The target is a YhbY family RNA-binding protein from the TACK group.

Target sequence: MGINKRKIKSLIIRNEIPKINVGRSGLTEAVMREIDRQLDEHEVVKIKLLKNSPLIEEVKMKELAKEIALSLKAEVMDVRGRTITLYRRQKSK

Starting minibinder sequence: SGEAELEAFIARVRRYVARSPEMSDAEARRLRKEALERVIDEAERLSSDPKIRRHARSLRGPDASWPDLIALGKVLLSAVRKARRRAAQ

Here is the predicted structure of the unmutated complex.
Amino acid sequence: MGINKRKIKSLIIRNEIPKINVGRSGLTEAVMREIDRQLDEHEVVKIKLLKNSPLIEEVKMKELAKEIALSLKAEVMDVRGRTITLYRRQKSK
Amino acid sequence: SGEAELEAFIARVRRYVARSPEMSDAEARRLRKEALERVIDEAERLSSDPKIRRHARSLRGPDASWPDLIALGKVLLSAVRKARRRAAQ
């Protein structure tokens, strides 16, 4: 896993990481498409399952992050609480 | 029947995911609906935990994603394995 921690810390400090909130409907295919779009645009995205979303145990959060990353060919950068951070390098324009 | 069925379910869903670029939207939606109903049935049979049951019921609909279905299946498989270890004590 070739995660660049310095680059990610810089994005966090600038508060420039796009965030997608997942609400009552859960992690839907529409949400998956939005995650894909944000990774294309910004290379990084935070996904937060709000309190009104389906309850997910901490173990499921880690498994969910793995499955999302596999589906989108992305890397899991962090899983804490109900928040997942993903990274995917942009291809050249 | 529980553990083996959940393992087979997870493997089947992963094969569908691998083939999903080749499926029509209608076929993919039908397969997700069928997979979702099976996961809900297994969750209700395998767990009295209301949090797990509520999560499984919240996925009732054609919009549930493949990653969410796989993750729920893996949580259920873990619960079945844990119950078997306790019964073997």

Every structure and binding outcome here is a computed prediction, not a measurement.

The first design makes the changes K51Y and P67V, which are expected to hurt greatly. In the starting binder, Lys51 on helix 3 has no steady partner, whereas Pro67 on helix 4 rests against the target's Met32, Glu67 and Ile68. No reliable complex is predicted for the variant, perhaps because this largely nonpolar fit is disturbed.

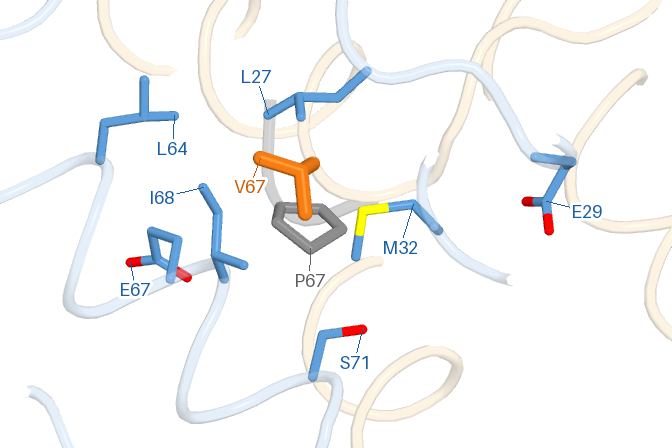
P67V near target Met32, Glu67 and Ile68, with the old side chain gray, the new one orange and target residues blue. These views use one predicted model apiece and draw its polar contacts as dashes; the text follows the consensus of the predictions, so the two can differ.

With R14K, A71L and L72M, the design is expected to be a weaker binder than its parent, the starting sequence. The parent's Arg14, on helix 1, forms a salt bridge with target Glu67. On helix 4, Ala71 grazes target Leu64 and binder Leu72 has no consistent contact. Lysine keeps the charge but may bridge less well, though the variant's placement is too uncertain to tell.

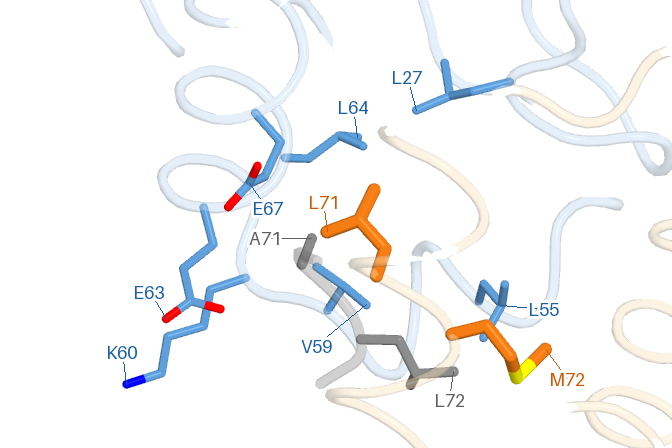
A71L and L72M near target Leu55 and Leu64.

R14Y, D63E and K74R are expected to hurt badly. Tyrosine removes the charge that Arg14 offers target Glu67, and arginine replaces Lys74 on helix 4, which pairs with target Glu63 and Glu67. The binder's loop residue Asp63 normally bonds backbone to backbone with target Glu29. Without a trustworthy complex, any of the three could be responsible.

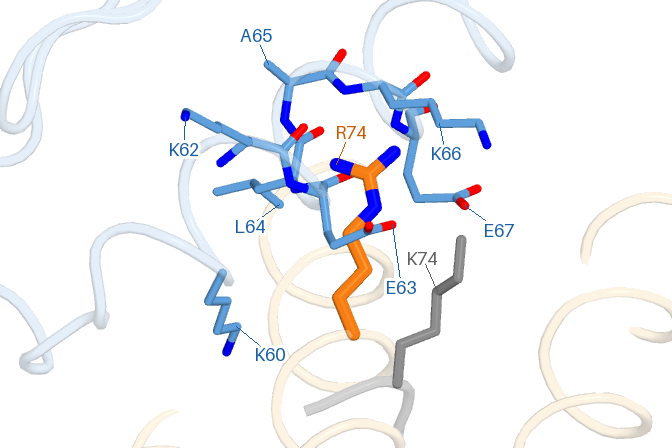
K74R, overlaid on the parent's pose, near target Glu63 and Glu67.

A much weaker binder is expected from R32Y and H55Y. In the parent, Arg32 on helix 2 lies against target Glu29, and His55 on helix 3 against target Pro54. The variant cannot be placed reliably; losing a positive charge beside that glutamate is one possible reason.

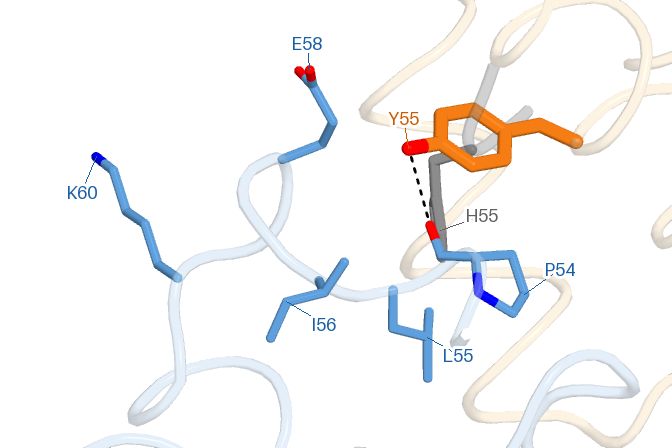
H55Y near target Pro54 and Leu55.

H55L, A64P and I70L are expected to make little difference. Binder residue 55 trades target Pro54 for Glu58, loop residue 64 stays marginal, and Leu70 on helix 4 meets target Glu67 as isoleucine did. These changes seem tolerated but are not kept.

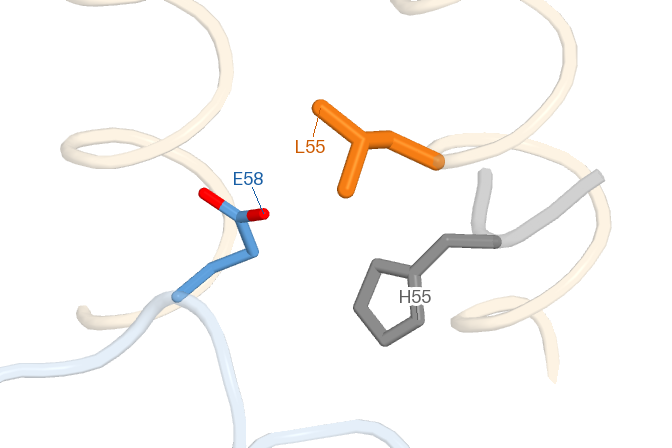
H55L near target Glu58, with the parent overlaid on the new pose.

The design with K51N and D68Y is expected to bind about as well as the parent. On helix 4, Tyr68 extends aspartate's contact with target Leu27 to Gly26 and Ile56, while Asn51 only brushes the surface. However, the binder shifts, Lys74 loses its bridge to target Glu67, and binder Arg54 nears the like-charged target Arg24. Gains and losses may cancel, and the parent stays.

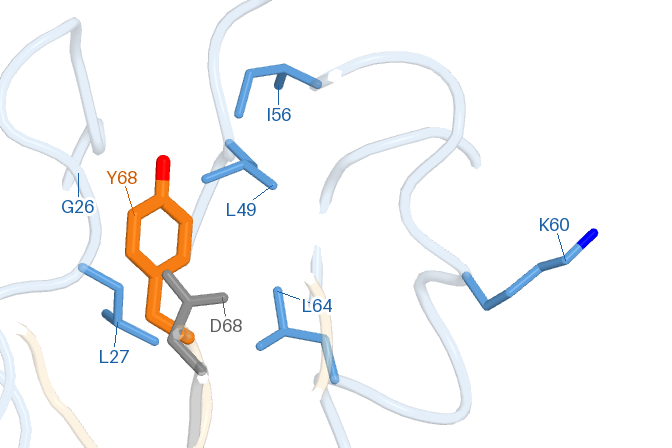
D68Y near target Gly26, Leu27 and Ile56.

P62L, D68Y and A71F are expected to help greatly. As the binder repositions, Leu62 in its loop reaches target Ser25 and Pro54, where proline had no steady contact. Tyr68 covers target Gly26 and Leu27 and hydrogen-bonds to the backbone of Pro54. Phe71 meets target Leu55, Lys60, Glu63 and Leu64, well beyond alanine's reach. Burying more nonpolar surface probably explains the gain, though no change is isolated. This design becomes the parent.

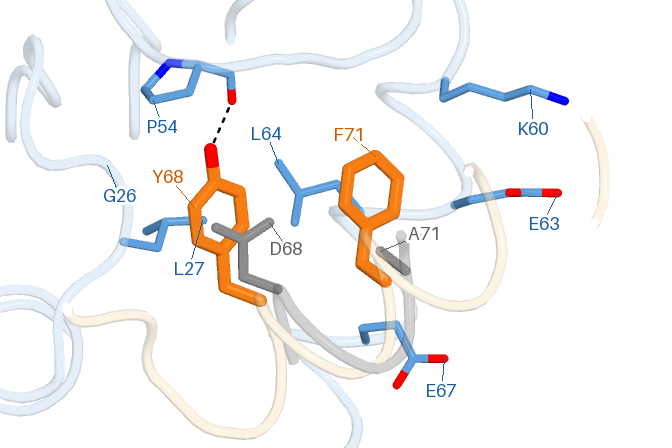
A71F and D68Y near target Leu27, Pro54 and Leu64.

Adding R32E, Y68R and L76A is expected to give a far weaker binder. No dependable complex emerges, but Glu32 could repel target Glu29, and Arg68 would put a charge where a ring covered target Leu27. Binder Leu76, on helix 4, has no regular target contact to lose.

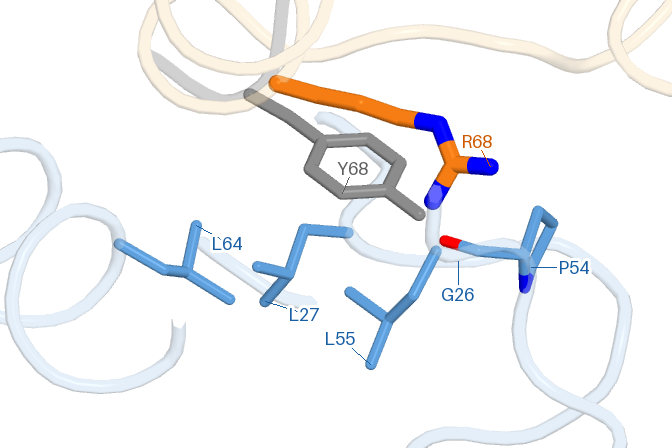
Y68R, overlaid on the parent's pose, near target Gly26, Leu27 and Pro54.

F71Y, L72K and A79G are expected neither to help nor to hurt appreciably. Tyr71 retains target Lys60 and Leu64, while the other two helix 4 positions stay out of the interface. The binder shifts, loosening its contacts with target Pro54 but gaining a hydrogen bond from Ser78 to target Lys60. The exchange appears even, and the parent is retained.

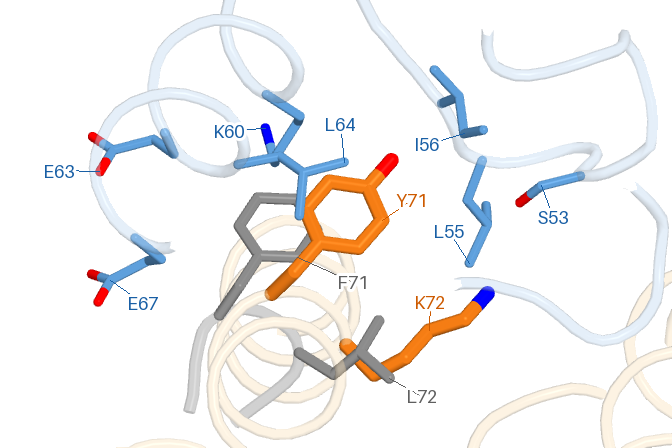
F71Y and L72K near target Leu55, Lys60 and Leu64.

With P67F, F71G and L76I, a much weaker binder is expected. Phenylalanine may be too bulky for proline's place against target Met32, while glycine removes the side chain covering target Leu64 and may destabilize helix 4. The predicted arrangement is too doubtful to separate these effects.

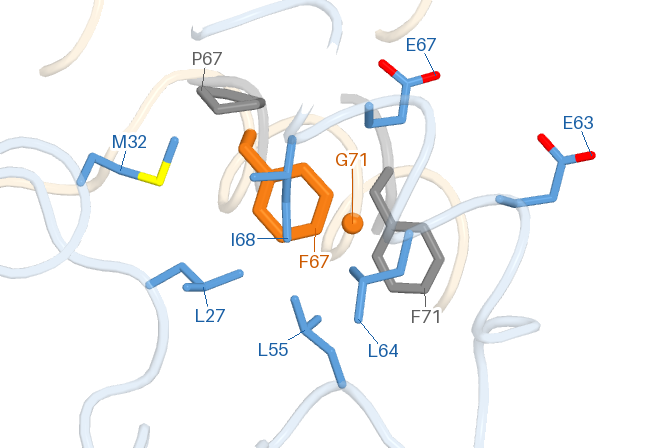
P67F and F71G near target Met32, Leu64 and Glu67.

The pair R32E and F71L is expected to hurt severely. Leucine gives up the ring that lay against target Leu55 and Leu64, and glutamate again brings a negative charge toward target Glu29. Both designs containing R32E lack a credible complex, which suggests repulsion, but neither tests it alone.

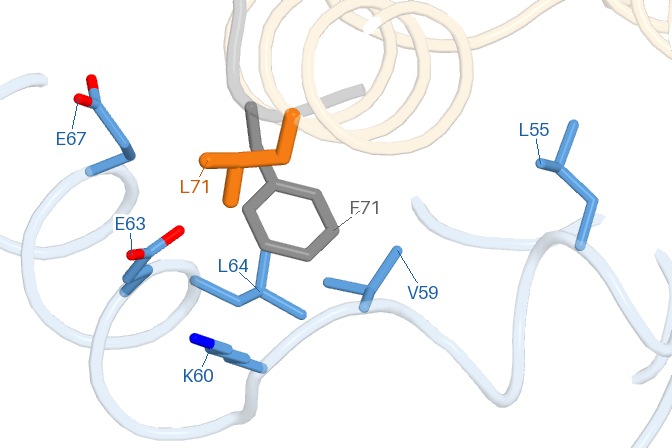
F71L near target Leu55, Lys60 and Leu64.

D63T, A64L and L76K yield what is expected to be a far weaker binder. In the binder's loop, light contacts become firmer: Thr63 makes a backbone hydrogen bond with target Glu29, and binder Leu64 leans on target Thr28. Lys76 has no steady partner. Binder Leu62 and Tyr68 lose target Pro54, but Arg32 gains a salt bridge, so the contacts do not explain so large a decline.

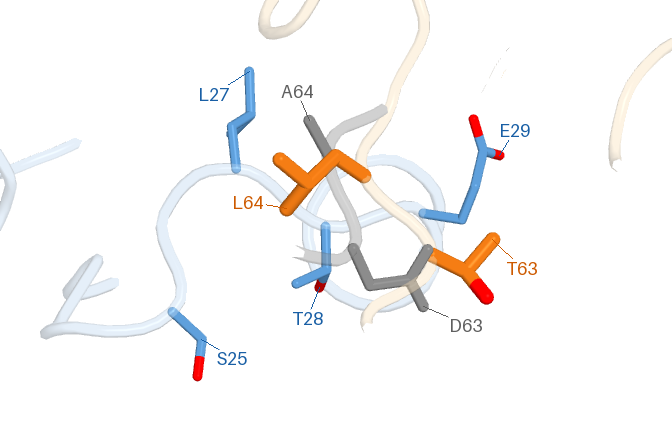
D63T and A64L near target Thr28 and Glu29.

The design with V17L and F71V is expected to be a stronger binder. Leu17, on helix 1, now just reaches target Ser71. Val71 covers less than phenylalanine, touching target Leu64 and Glu67, and binder Leu62 and Tyr68 again lose target Pro54. In return, helix 3 engages: Ile52 meets that proline, and His55 hydrogen-bonds to the backbone of target Arg24. This may account for the gain, though either change could cause it. Both pass into the new parent.

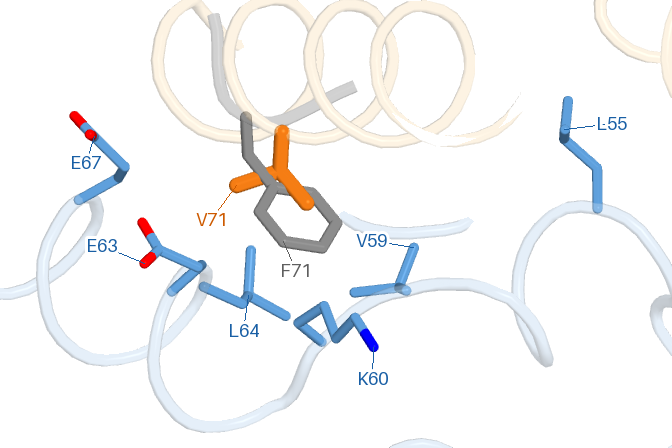
F71V near target Leu64 and Glu67.

I52Y, L59H and V71W are expected to hurt. On helix 3, Tyr52 keeps isoleucine's contacts with target Pro54 and Leu55, but His59 gives up leucine's contact with target Ser25. Trp71 reaches target Ile56 and bonds to the backbone of Lys60, while binder Tyr68 loses target Ile56 and binder His55 loses target Arg24. The large ring may make its contacts at its neighbors' expense.

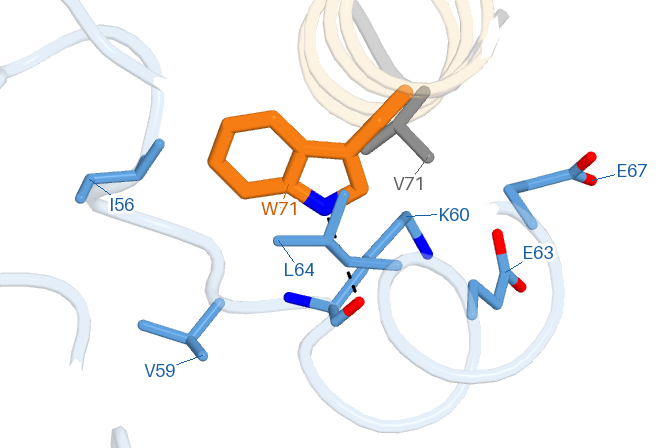
V71W near target Ile56, Lys60 and Leu64.

Combining I52V, P67Q and L72R is expected to hurt greatly. The shorter Val52 loses target Pro54 and Leu55, and binder His55 leaves target Arg24 and Ser53 for Glu58. Gln67 gains a hydrogen bond to target Ser71 but loses Ile68, and Arg72 replaces leucine against target Leu55. Polar side chains probably suit these nonpolar patches poorly.

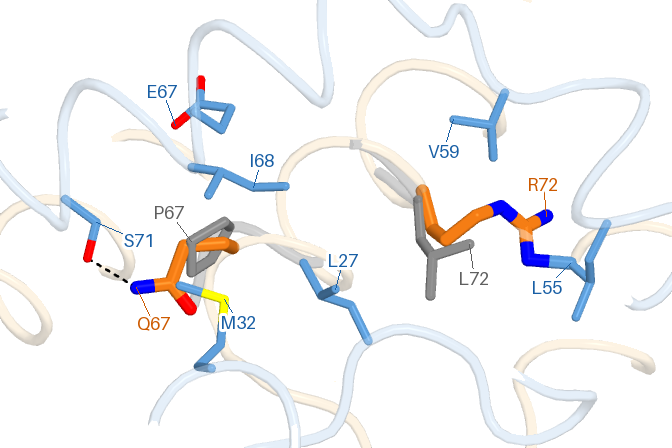
P67Q and L72R near target Met32, Leu55 and Ser71.

With R14K and Y68E, the design is expected to be a far weaker binder. Lysine keeps the positive charge with which Arg14 bridges to target Glu67, while glutamate replaces the ring that covers target Gly26, Leu27 and Ile56. As with arginine earlier, a charge at binder position 68 probably fits this nonpolar patch poorly. The variant has no reliable placement, however, and neither change is tested alone. The parent is kept.

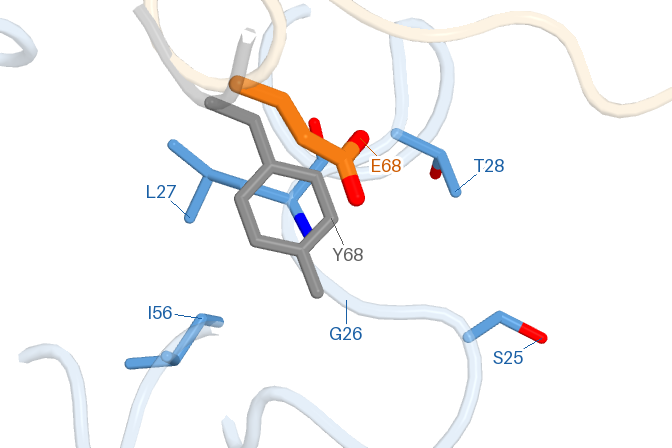
Y68E near target Gly26, Leu27 and Ile56.

The best design overall carries V17L, P62L, D68Y and A71V, and is expected to be a much stronger binder than the start.

Final sequence: SGEAELEAFIARVRRYLARSPEMSDAEARRLRKEALERVIDEAERLSSDPKIRRHARSLRGLDASWPYLIVLGKVLLSAVRKARRRAAQ

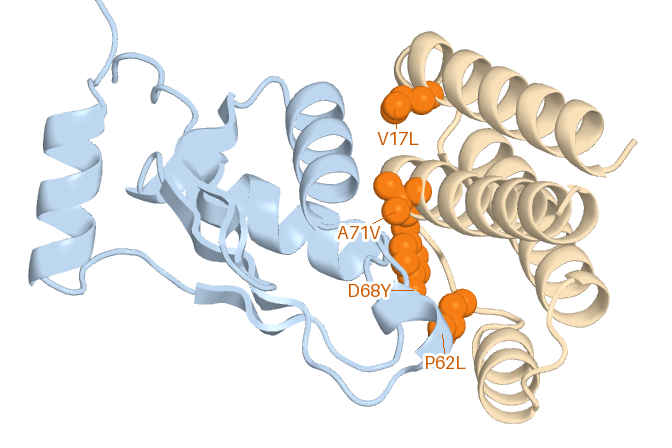
The final complex, with the target pale blue, the binder pale orange and side chains that differ from the start as orange spheres.

Against this target, the predictions favor a mostly nonpolar center on binder helix 4: Pro67 against target Met32 and Ile68, Tyr68 over target Gly26, Leu27 and Ile56, and Leu72 on target Leu55. Position 71, facing target Leu64, carries valine in the best design and accepts phenylalanine or tyrosine. Designs with glycine, leucine or tryptophan there fare worse, always alongside other changes, so no simple size rule follows.

Beside this center, the favored binder sets nonpolar Ile52 against target Pro54, and Leu59 and Leu62 against target Ser25. Its His55, Asp63 and Ser65 hydrogen-bond to the target backbone at Arg24, Glu29 and Leu27, respectively. Positive side chains complete the interface, with binder Arg14, Arg32 and Lys74 meeting the target's glutamates at 29, 63 and 67. The predictions argue against removing or reversing those charges, replacing Pro67, placing a charge at binder position 68, or loosening helix 3's contact with the target.